The target is an SseB protein N-terminal domain-containing protein from an unclassified Desulfuromonas.

Target sequence: MTPLDQALKSLHDDPESLENRHHFYSLFLQSNFFVPIFDQESGGVSSATGPKADPEKALPLIMEADGSNFMMLFDEEERVTAWAEEEVQCLTMPGYVAIAMATEGLHLAMNVGTDHAKQFVPEEINWLKQVVEKSAEAGAE

Starting minibinder: GLPLGYSESWRRGRIAGIFALRTFMPIKKGDRAEVDRIAEETKRKYNLSDEEAEELKEYAYQYIKDALAGKMPKRFR

Predicted starting complex, target first:
């Protein structure tokens, strides 16, 4: 049980709670995620002796399922390994960076392969982009 | 319904995504023999048909070609 697992469970247990909604999305935006990537110089699988991924040259894996495209987010490295069944290269990023990176029509898939998975649909992501944008404006005051 | 990530579509997506991750460097280097080796290994691991293994290779070549050219993945529907 991670903090995100608990927050998502609380939201699902009482979906009309505005406090639970605010807590979950705030926690999501501030949490760090492991994101599977292709590193242009070292590839998409880890090597014990190879170079580490370069964030400036990394491309996130976009996975297709059910006719939609997903960027994969995991709040623990072991959740990546369990899902992939392979040692794959990842970068870490906060949820607000993942939201900013999401192109039109992209979905996010959080913690797939666990009992705590959540899909973020494009409408939800667009709303979160607005939340992030408004927070940045308030902080610039 | 099934939890997110447990459908056949998600299983196929995972296989294709991991295959693309594994074949990125060989495809970039033009090492077709290594791509074929990984495809055969993947075919055996997941009990795929020859046709399915060829589809994985076609997918990975196109995906990685687009990614290296700086293009967004195309939607195929």

All structures and outcomes here are computed rather than measured, with each effect judged by comparing predicted interfaces.

## Along helix 1

Problem: With the starting binder as the reference, what does R14E/I18L/F24V do?

Solution: Predicted affinity falls sharply. The mutant has no reliable placement on the target. Binder R14 originally forms a salt bridge with target E85, so reversing its charge may create repulsion, although the other two edits could share the blame.

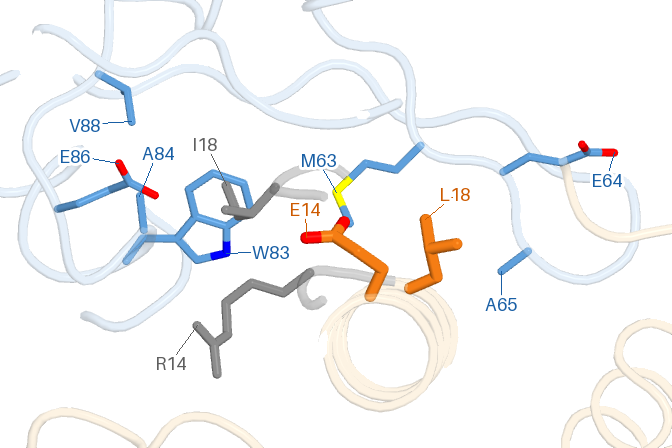
R14E and I18L near target W83, A84 and E86, with old side chains in gray, new ones in orange and target residues in blue. Only one of the repeated predictions is pictured each time, with dashes for its possible hydrogen bonds; the text goes by what most predictions agree on, which may be fewer bonds.

## Two hydroxyls and the tail

Problem: How does S9E/Y63F/R77K fare?

Solution: The modelled interface deteriorates badly. Binder S9 hydrogen-bonds to target D66, whereas glutamate loses those bonds and brings like charges together. Y63F keeps contact with target F38 but removes the hydrogen bond to the target's I62 backbone. Either edit could matter; binder position 77 has no consistent partner before or after.

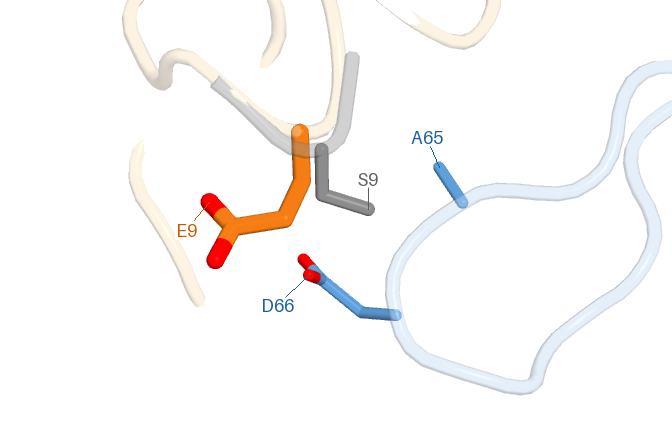
S9E beside target A65 and D66.

## Threonine, lysine and phenylalanine

Problem: What follows from A20T/R22K/Y63F?

Solution: Computed binding goes down steeply, and the bound arrangement becomes uncertain. In the reference, binder A20 and Y63 both meet target F38, while binder R22 lies against target V45 and E86. Crowding by threonine and loss of the tyrosine hydroxyl are possible causes.

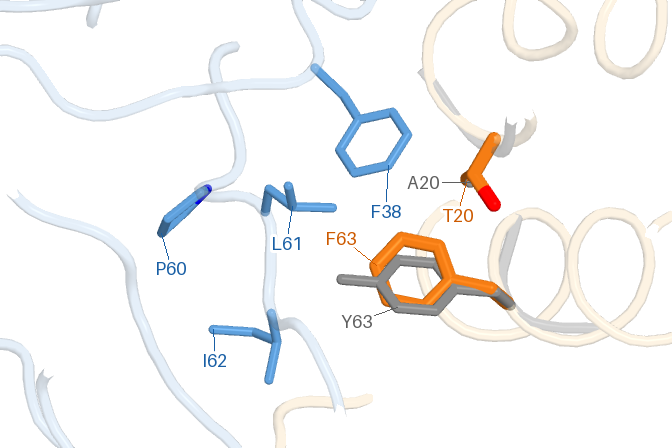
Y63F and A20T, overlaid on the reference pose, near target F38 and I62.

## Leucine at position 20

Problem: What does A20L do alone?

Solution: It is predicted to impair binding severely, leaving no dependable pose. The binder's alanine rests its methyl group against target F38, and there is probably too little room for leucine.

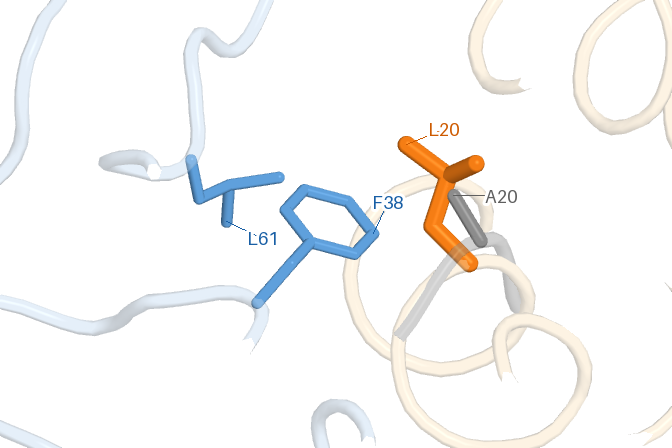
A20L, overlaid on the reference pose, with target F38 and L61.

## An amide at position 21

Problem: How does L21Q compare with the reference?

Solution: Predicted affinity falls a long way, and the mutant cannot be placed with confidence. Binder L21 nestles among target F38, G44, L61 and V88. This largely nonpolar pocket probably offers glutamine's amide little in return for shedding water.

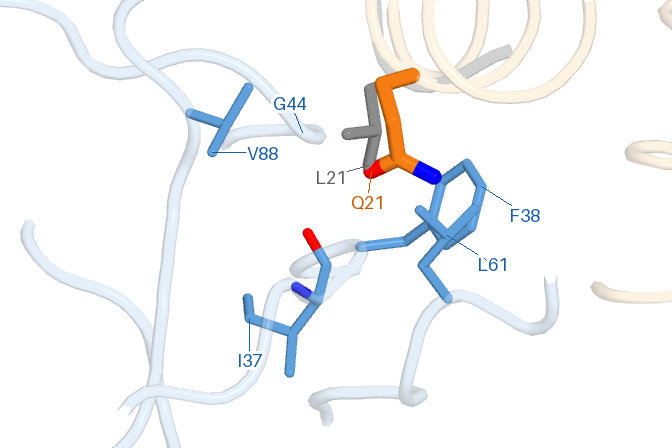
L21Q, overlaid on the reference pose, among target F38, L61 and V88.

## An acid in the loop

Problem: Does S7D change anything?

Solution: It is predicted to be harmless, with no real gain, and the reference stays. Binder S7 only grazes target D66. Aspartate puts a like charge nearby, but perhaps a loop position at the interface's edge can accommodate that.

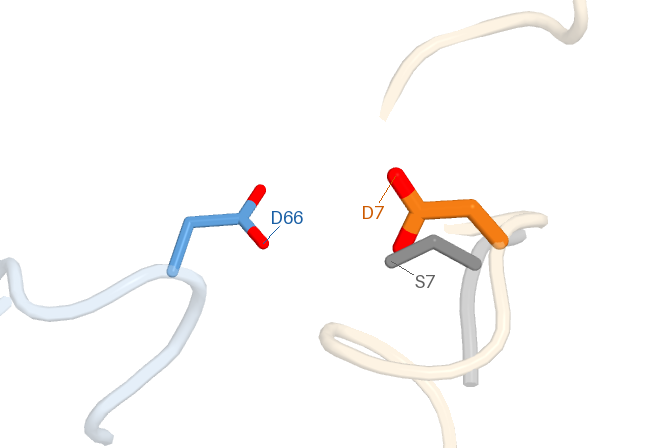
S7D beside target D66.

## A ring in the tail

Problem: What is the effect of K74Y?

Solution: Predicted affinity rises, and this mutant becomes the reference. The binder's lysine has no lasting partner, whereas tyrosine lies against target P60, I62, M71 and M101 and makes a backbone hydrogen bond to target T103. Neighboring binder P73 also gains backbone bonds to that threonine. The ring plausibly anchors the tail on a hydrophobic patch.

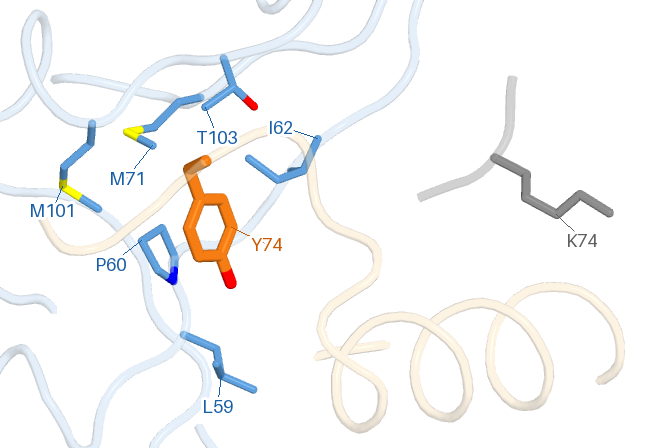
K74Y, with the old binder overlaid on the new pose, near target P60, I62, M71, M101 and T103.

## Position 20 alongside Y74

Problem: What does A20L do in this new reference?

Solution: Computed binding again goes down sharply. Leucine still meets target F38, but the binder shifts, and its L4, W10 and F24 lose touch with target A117, M72 and L59, respectively. Extra bulk here seems to disturb the fit along the helix.

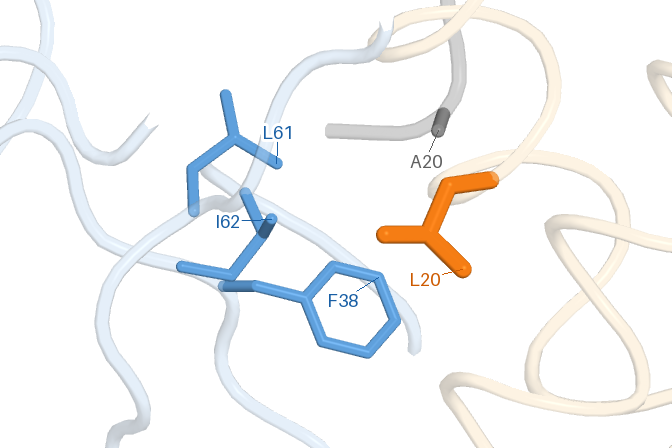
A20L with target F38, L61 and I62.

## Nonpolar swaps on two helices

Problem: How does G13A/M25L/A67L fare?

Solution: The modelled interface improves, and all three edits enter the reference. In binder helix 3, L67 reaches target F38 and L59, where alanine only brushed the latter. In helix 1, L25 keeps target G43 and adds S42, while binder A13 makes little contact but may steady the helix. Elsewhere, binder R14 gains a hydrogen bond to the target's W83 backbone, and binder Y6 loses target G113. No single edit can take the credit.

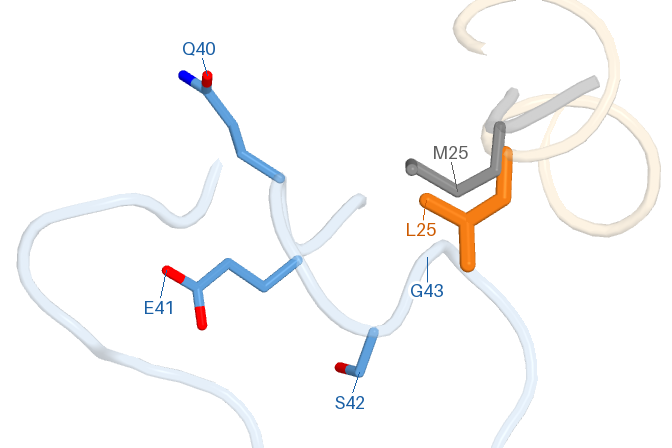
M25L beside target Q40, E41, S42 and G43.

## Reshaping three side chains

Problem: What happens with W10L/L21F/P73T?

Solution: These edits are predicted to be very harmful, and no trustworthy pose emerges. Binder W10 spans target M63, A65, F70, M72, A109 and V112, a surface leucine probably cannot cover. Phenylalanine may also overfill the pocket around binder position 21, and P73T replaces a proline that touches target I62.

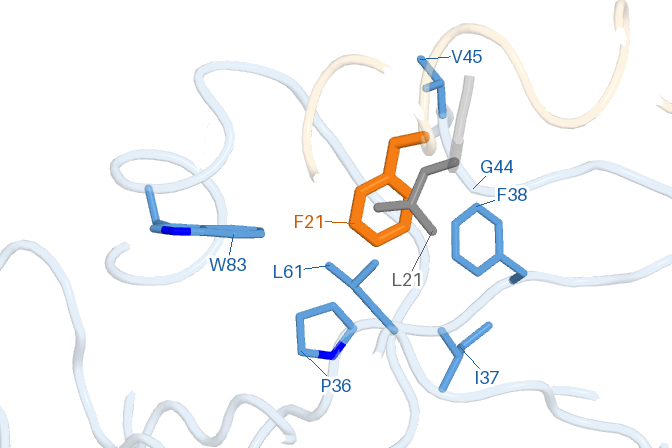
L21F among target F38, G44, L61 and W83.

## A glycine and two charges

Problem: Where does S9G/L67E/Y74R lead?

Solution: Predicted affinity falls. S9G removes a hydrogen bond to the target's D66 backbone, L67E loses target F38, and Y74R gives up the tyrosine's remaining contacts with target I62 and T103. The charged replacements probably suit these surfaces poorly, but any of the losses could contribute.

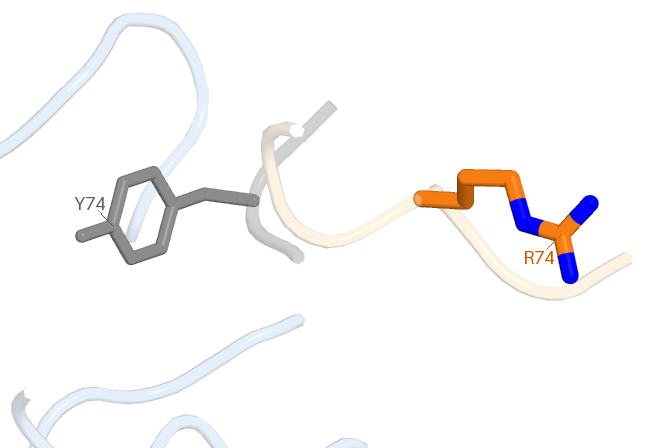
Y74R, with the old binder overlaid on the new pose and no target residue near enough to draw.

## Tyrosine at position 9

Problem: What does S9Y do alone?

Solution: It is predicted to impair binding. Tyrosine still touches target D66 but, like glutamate and glycine before it, lacks serine's hydrogen bond to that residue's backbone. Binder S7 and R14 also lose hydrogen bonds. Serine's short reach appears to suit this spot.

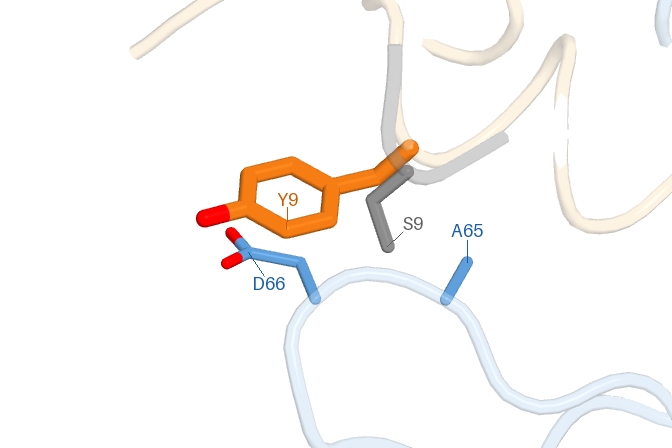
S9Y beside target A65 and D66.

## Two aromatics and an amide

Problem: How does L21Y/L68Q/R75F compare?

Solution: The modelled interface deteriorates greatly. Binder Y21 hydrogen-bonds to the target's Q89 backbone but loses target L61, and binder A20 parts from target F38. L68Q removes only a glancing contact, while R75F finds a hydrophobic patch including target P60, M71 and M101. A poor fit at binder position 21 may outweigh that gain.

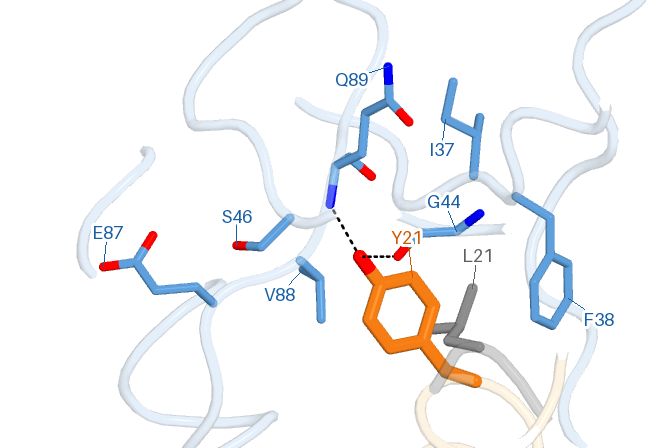
L21Y near target F38, G44, V88 and Q89.

## Valines and a methionine

Problem: What comes of F24V/L25V/L67M?

Solution: Computed binding holds about level, so the reference stays. F24V loses target Q40 and L25V loses target S42, but binder V24 and M67 both still meet target F38. Keeping nonpolar cover over that ring may be enough.

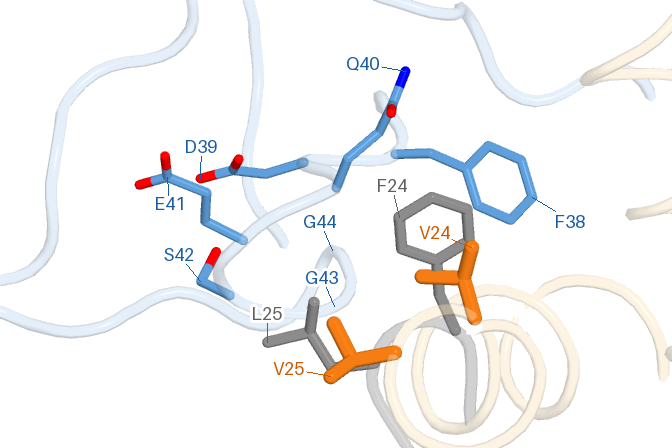
F24V and L25V along target F38, Q40, S42 and G43.

## Across helices 1 and 2

Problem: What does A13F/R14K/K45Y do?

Solution: The combination is predicted to be harmful. R14K preserves the contacts with target W83 and E85, but K45Y gives up its own salt bridge to that glutamate. Binder F13 presses against target E64 and A65, while binder S7 and S9 lose hydrogen bonds to target D66. Lost charge pairing and added bulk are both plausible causes.

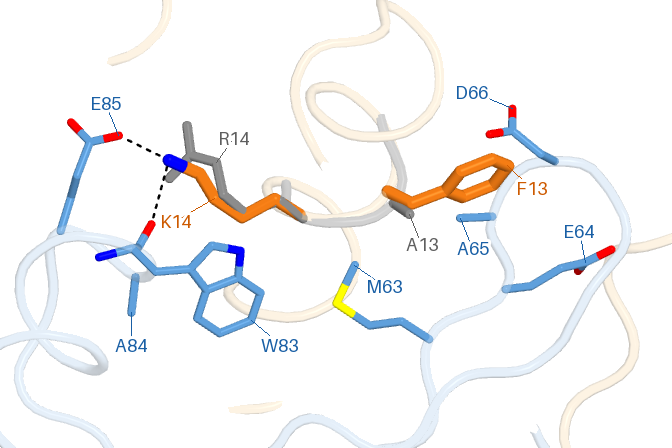
R14K and A13F near target E64, A65, W83 and E85.

## Leucine at position 22

Problem: How does R22L fare?

Solution: Predicted affinity is essentially unchanged, and the edit is not kept. Leucine touches target V45 and E86 just as arginine does, suggesting that the charge is dispensable here. Binder K45 gains a salt bridge with target E86, while binder L21 loses its backbone hydrogen bond to target G44.

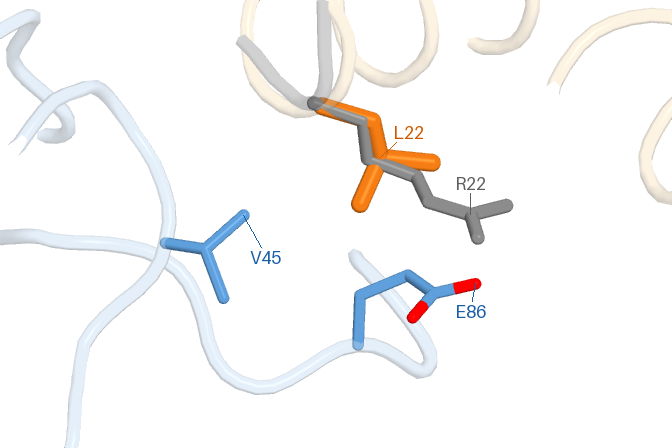
R22L beside target V45 and E86.

## Serine, isoleucine and methionine

Problem: What is the effect of G17S/F24I/R75M?

Solution: Computed binding goes down. G17S sets a polar side chain against target L61, which glycine only skims. F24I loses target Q40, and R75M gains target L59. Since an earlier mutant tolerates losing that glutamine contact, crowding by serine is a reasonable suspect, though the contacts do not settle it.

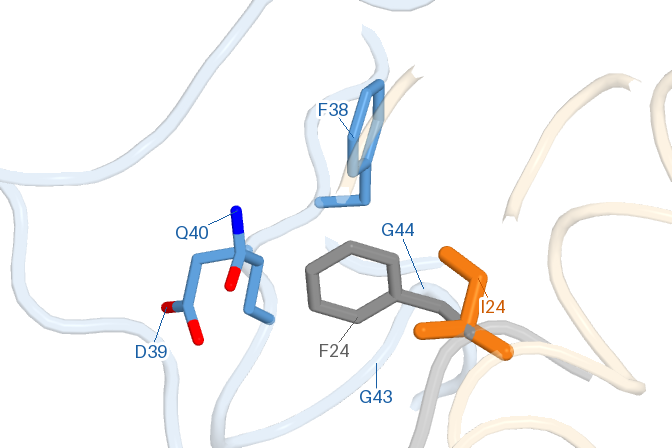
F24I near target F38, Q40 and G43.

## What the target wants

The best design overall carries G13A/M25L/A67L/K74Y and is predicted to bind better than the start, with a confidently modelled interface.

Final sequence: GLPLGYSESWRRARIAGIFALRTFLPIKKGDRAEVDRIAEETKRKYNLSDEEAEELKEYAYQYIKDLLAGKMPYRFR

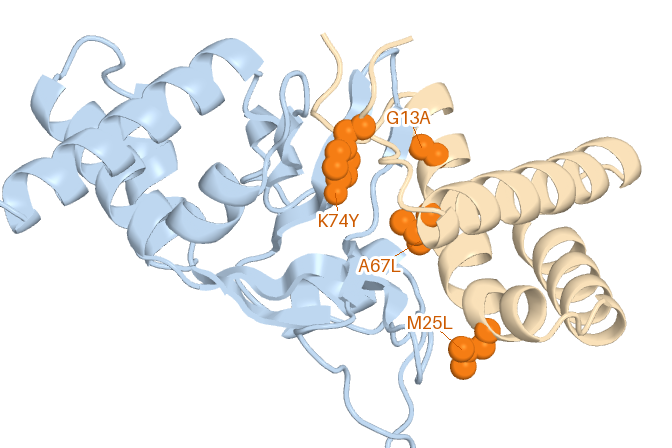
The final complex, with the target in pale blue, the binder in pale orange and the side chains of G13A/M25L/A67L/K74Y as orange spheres.

The predictions favor a closely fitted nonpolar face around target F38: a small alanine at binder position 20, leucine at 21, and hydrophobic side chains at 24 and 67, where there is more latitude. They also favor serine at binder position 9, bonded to the target's D66 backbone, and tyrosine at binder position 74, against target I62 and T103.

On the weaker evidence of combined edits, they favor keeping binder W10 on its hydrophobic patch, Y63 with its hydroxyl, and positive charges at 14 and 45 facing target E85. Binder positions 7 and 22 each tolerate the swap tried. The binder edits to avoid are added bulk at 20, polar or aromatic replacements at 21, loss of serine at 9 and, more tentatively, charges at 67 and 74.